Interviewer: The target is a thioesterase from Salinisphaera, possibly just one domain of it: MQDTPSEATGWHIHDEQGFAGLVGPIWERWATDDQLVLALELGVRHVNQAGVAQGGLLVTLADRVMGHALRHAVGGEPVTTVQLDTHFMSAGQVGDIVEGRARMTRITRSLAFIDGTITCGDRTLVSARGVWKRLADPDGAAAAAFRQRFIRQ

The starting minibinder is: MILEAVEYESLSGNLRLAALMQIGDREVVVIAQYDEESGEFVPINAMDENVDAADIEEARRALDAEQ

Designer: Every structure and every effect on binding here is a computed prediction, with no lab measurement behind it.

Interviewer: Any binding penalty from E4R in the binder?

Designer: Yes, a large predicted penalty. E4, on the binder's first strand, hydrogen-bonds to T108 and S110 in a target loop, including the S110 backbone. With arginine, the binder finds no reliable pose. A long, positive side chain probably cannot replace glutamate as a hydrogen-bond acceptor.

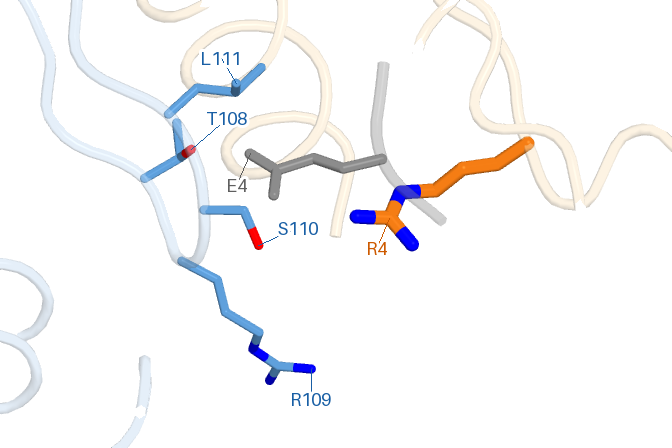
E4R overlaid on the earlier pose near target T108 and S110, with the old side chain gray, the new one orange and target residues blue. Dashes in these pictures mark polar contacts in a single prediction; only those that persist from model to model count as bonds in the text.

Interviewer: My colleague thinks V29S binds more poorly than the current lead, still the starting design. Is that true?

Designer: The prediction agrees. V29, on the third strand, rests against target V82, L111 and K133, while serine reaches only V82. Binder Y8 and L11 gain hydrogen bonds, but V6 loses target R106. A small polar group seems a poor filler for this greasy patch.

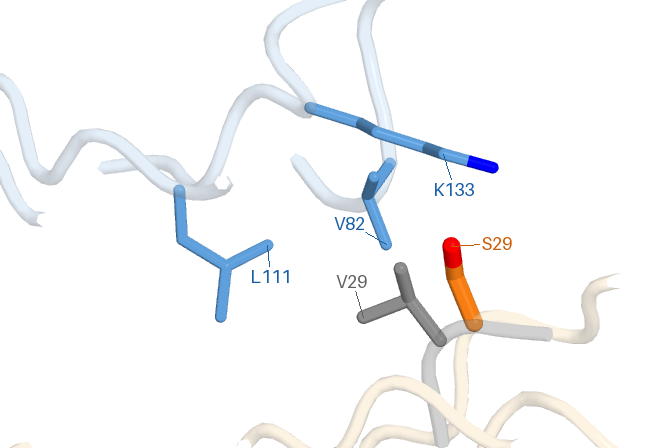
V29S with target V82, L111 and K133.

Interviewer: Could V51G cost the binder some grip?

Designer: No, the predicted grip tightens, and this becomes the current lead. V51 sits in a loop with no lasting target contact. Glycine just grazes target R149, and binder E4 now also packs against S110. Added loop flexibility may help, but these small contact changes hardly explain the gain.

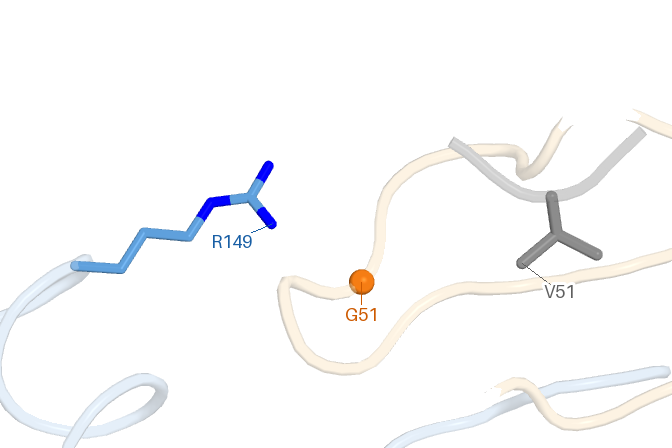
V51G near target R149, with the old binder overlaid on the new pose.

Interviewer: Would you expect E4H to loosen the hold?

Designer: Yes, the predicted hold loosens sharply, and no dependable pose emerges. Histidine can hydrogen-bond, but its mostly neutral ring presumably cannot reproduce glutamate's fit against target T108 and S110.

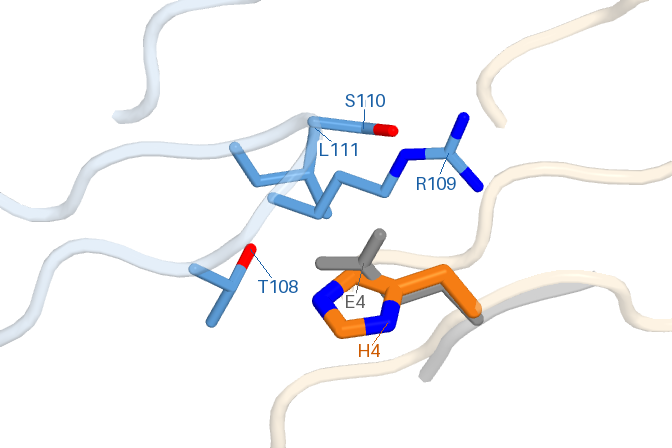
E4H overlaid on the earlier pose near target T108 and S110.

Interviewer: Is E4I an upgrade or a downgrade?

Designer: A predicted downgrade. Isoleucine leans on target T108, but its hydrocarbon side chain makes none of glutamate's hydrogen bonds, and contact with S110 disappears. Packing alone appears insufficient here.

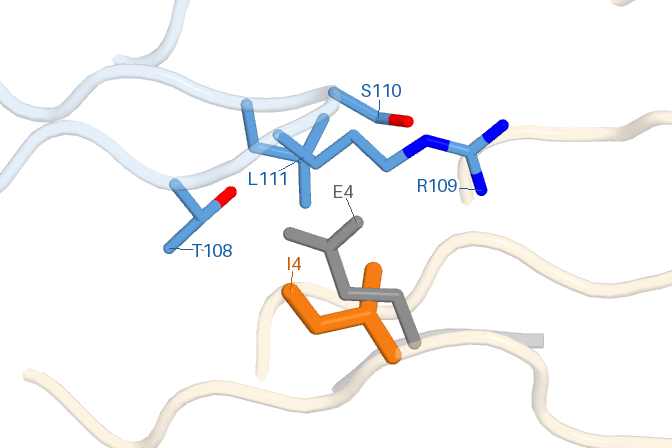
E4I with target T108 and S110.

Interviewer: Assess whether L11T damages binding.

Designer: It does; predicted binding suffers badly. From a binder loop, L11 nestles among target D85, T86, H87, A128 and R129. Threonine loses only T86, while binder A18 picks up V131. The drop is large for that change, so the pocket may need leucine's longer nonpolar side chain to fill it.

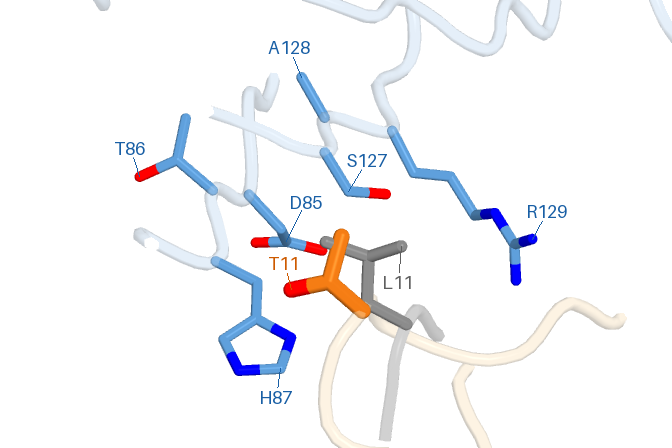
L11T with target D85, T86, H87, A128 and R129.

Interviewer: Any penalty from M47H?

Designer: Yes, a predicted penalty. M47, on the fourth strand, lies against target V82. Histidine keeps that contact and hydrogen-bonds to the V82 backbone. Binder Y8 and R16 also gain hydrogen bonds to Q83, though E4 stops packing on S110. The contacts don't explain the decline, but they show that extra hydrogen bonds need not improve a design.

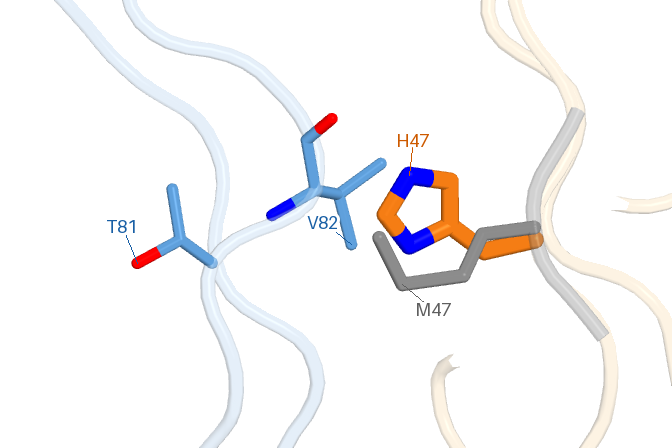
M47H with target T81 and V82.

Interviewer: My colleague suspects V6L+A18H binds more poorly than the current lead. Does it?

Designer: Yes, far more poorly in the prediction, with no convincing pose. Binder V6 normally touches target R106 and F113, and A18, on the second strand, also meets F113. Both replacements are bigger and could crowd that ring, but I can't separate their effects.

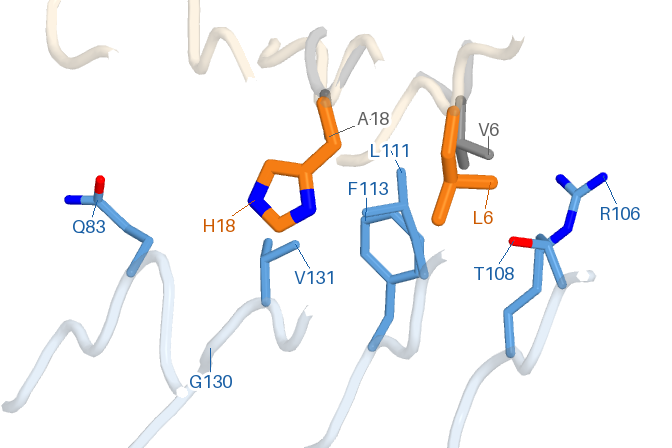
V6L+A18H overlaid on the earlier pose near target R106, L111, F113 and V131.

Interviewer: Could N50Y+D52Q cost some grip?

Designer: No, the modelled grip tightens, and both mutations join V51G in the current lead. In this binder loop, N50 makes a backbone hydrogen bond to R149 on a target helix, and D52 forms a salt bridge with it. Afterward, Y50 packs against R149 and Q52 has no persistent contact. Tyrosine rings often sit well against arginine, but neither mutation can be credited alone.

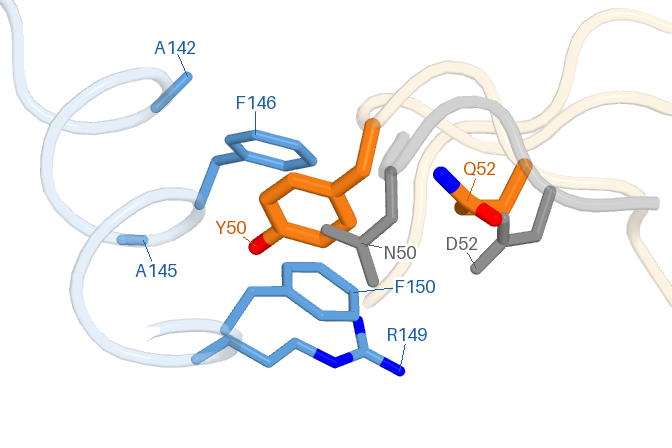
N50Y+D52Q with target A145, R149 and F150.

Interviewer: Would you expect E4D to loosen the hold?

Designer: Yes, it loosens in the prediction. Aspartate keeps the charge and the hydrogen bond to target T108 but loses every contact with S110. Being one carbon shorter, it probably cannot span both.

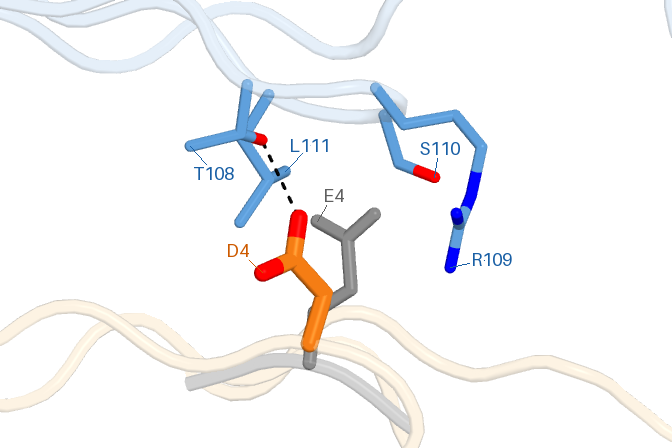
E4D with target T108 and S110.

Interviewer: Is E4Q+S12G an upgrade or a downgrade?

Designer: A large predicted downgrade. Glutamine has glutamate's length without its charge; it hydrogen-bonds and packs with target T108 but lets go of S110. Glycine in the binder's loop reduces S12's hydrogen bond with target H87 to a faint touch. Either loss could matter, or both.

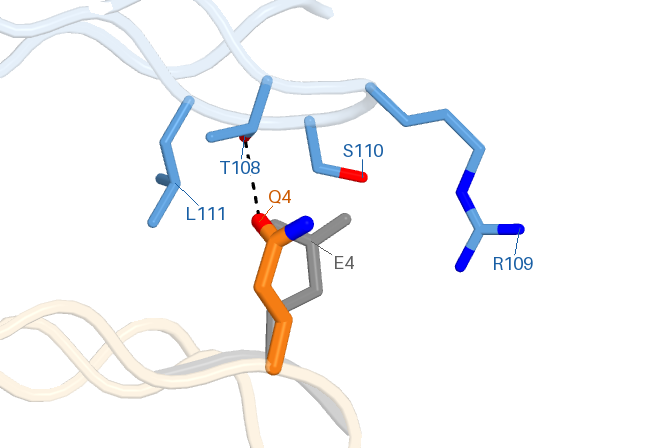
E4Q with target T108 and S110.

Interviewer: Assess whether R16K damages binding.

Designer: It does; computed binding suffers. R16, on the second strand, forms a salt bridge with target D85, whereas lysine merely brushes Q83. Binder I31 and N45 also lose their Q83 contacts, and E4 its packing on S110. Positive charge alone seems inadequate without arginine's reach and broad, forked tip.

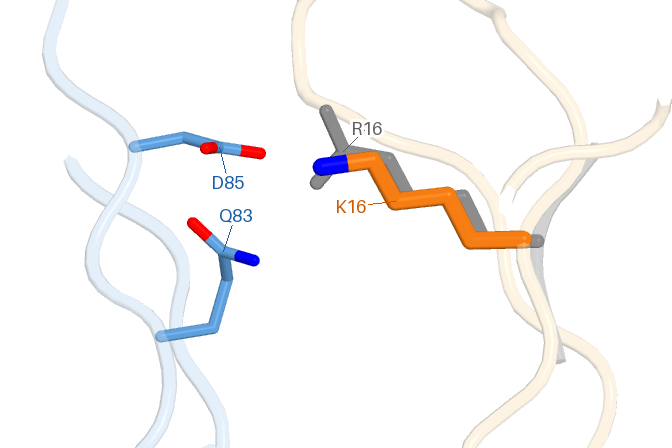
R16K with target Q83 and D85.

Interviewer: Any penalty from A18L+E49Y?

Designer: Yes, a heavy predicted one, and the pose becomes uncertain. Binder A18 sits against target F113, while E49, in a loop, only skims L135. Crowding at F113 is plausible, but this pair cannot show which mutation is responsible.

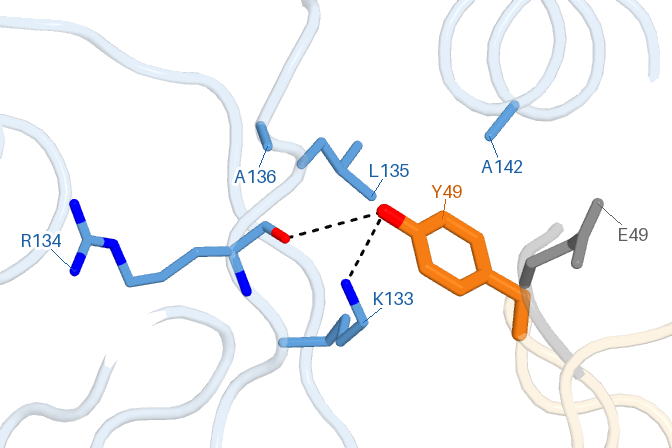
E49Y with target K133, R134 and L135.

Interviewer: My colleague thinks Y50F binds more poorly than the current lead. Do you agree?

Designer: No, predicted binding is comparable, and the lead keeps Y50. Phenylalanine lacks the hydroxyl and no longer stays against target R149, which suggests that this contact contributes little.

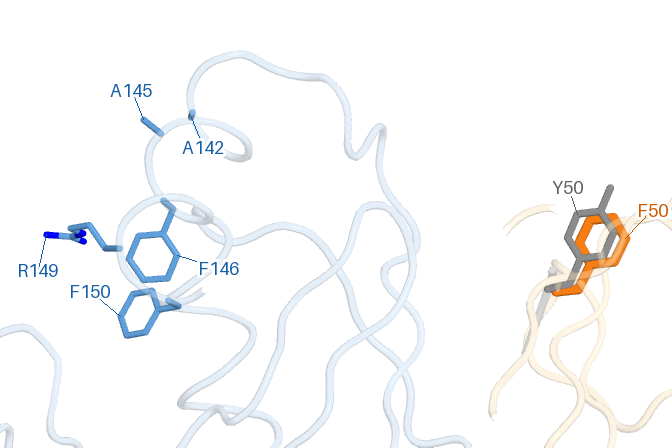
Y50F with target A145, R149 and F150.

Interviewer: Could S12D+Y50N cost some grip?

Designer: No, the predicted grip stays about the same, and neither mutation is kept. Aspartate preserves the hydrogen bond to target H87. Asparagine gives up the R149 contact, while binder L20 gains packing on K133. Offsetting effects are possible, but the tyrosine again looks dispensable.

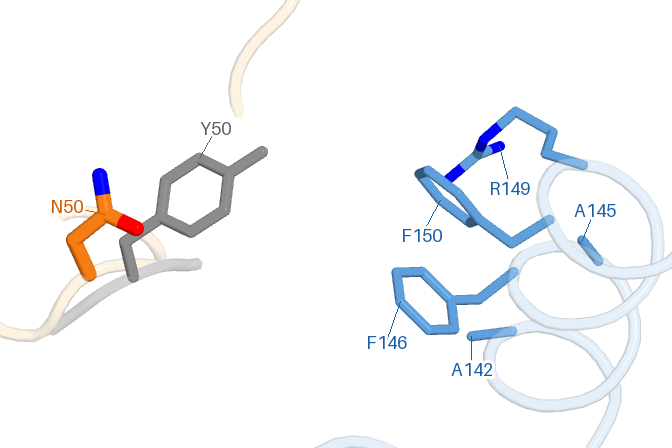
Y50N with target A145, R149 and F150.

Interviewer: Would you expect Y8K+M47I to loosen the hold?

Designer: Yes, severely in the prediction, leaving no trustworthy pose. Binder Y8 covers target F113 and V131, and M47 meets V82. Lysine would bring charge to a nonpolar surface, and branched isoleucine may fit differently from flexible methionine. Their shares of the loss are unknown.

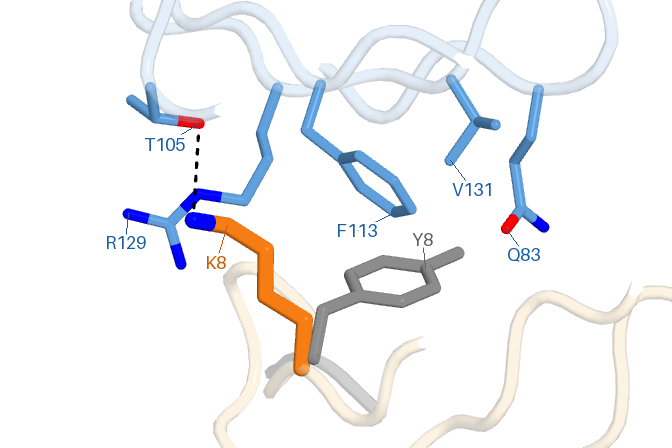
Y8K overlaid near target F113, R129 and V131.

Interviewer: On the current lead, with Y50 and Q52 in place, is E4H an upgrade or a downgrade?

Designer: A large predicted downgrade. This time the binder docks in a shifted pose. Histidine hydrogen-bonds and packs with target T108 but misses S110, like the other replacements here that yield a pose.

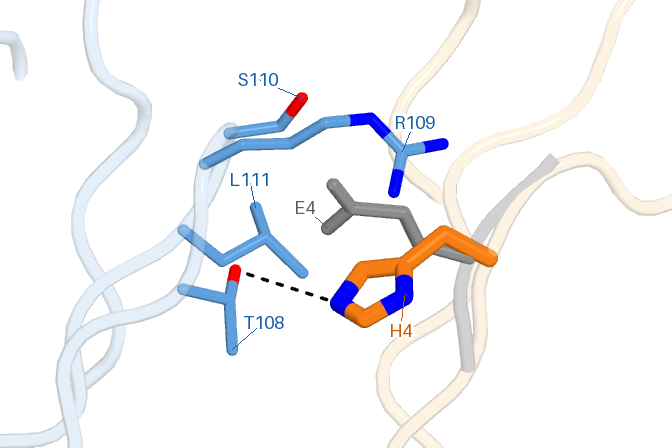
E4H with target T108 and S110.

Interviewer: Assess whether A18L alone damages binding.

Designer: It does; predicted binding suffers greatly, with no settled pose. So leucine is enough to cause such a loss without E49Y. Alanine's methyl group already touches target F113, and there is probably no room for more, which also fits the variant carrying A18H.

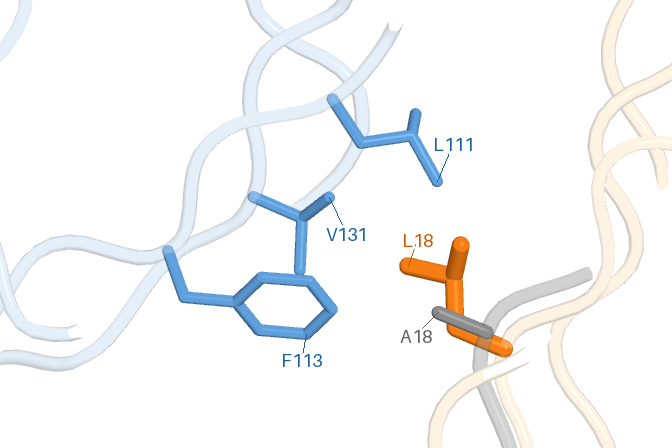
A18L with target L111, F113 and V131.

Interviewer: Which design comes out best, and what does this target want?

Designer: The best carries N50Y+V51G+D52Q, with a confidently modelled interface and far better predicted binding than the start: MILEAVEYESLSGNLRLAALMQIGDREVVVIAQYDEESGEFVPINAMDEYGQAADIEEARRALDAEQ

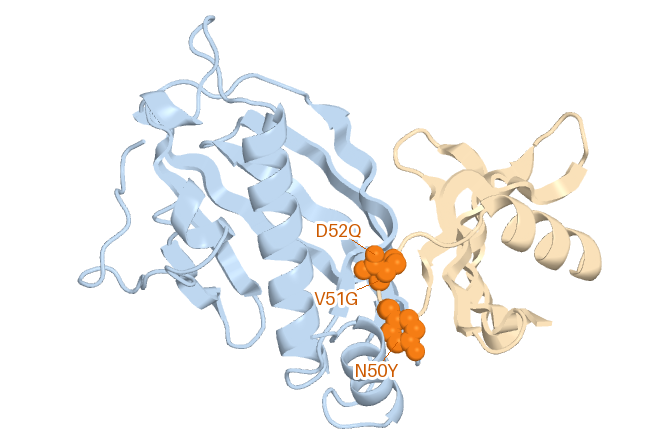
The final complex, with the target pale blue, the binder pale orange and side chains that differ from the start as orange spheres.

Designer: The predictions favor glutamate at binder position 4, with the length and charge to engage both target T108 and S110, and arginine at 16 to pair with D85. They favor leucine at 11 in the pocket by H87, valine at 29 against V82, L111 and K133, and methionine over histidine at 47. Around target F113, they favor a small alanine at 18; binder V6 and Y8 also pack there, though their evidence comes only from paired mutations. At 12, serine or aspartate can hydrogen-bond to H87.

Both predicted gains come from binder loop 50–52, with glycine at 51, yet its contact with target R149 seems optional. The changes to avoid are replacing E4, swapping R16 for lysine, adding bulk at 18, and putting small polar residues at 11 or 29.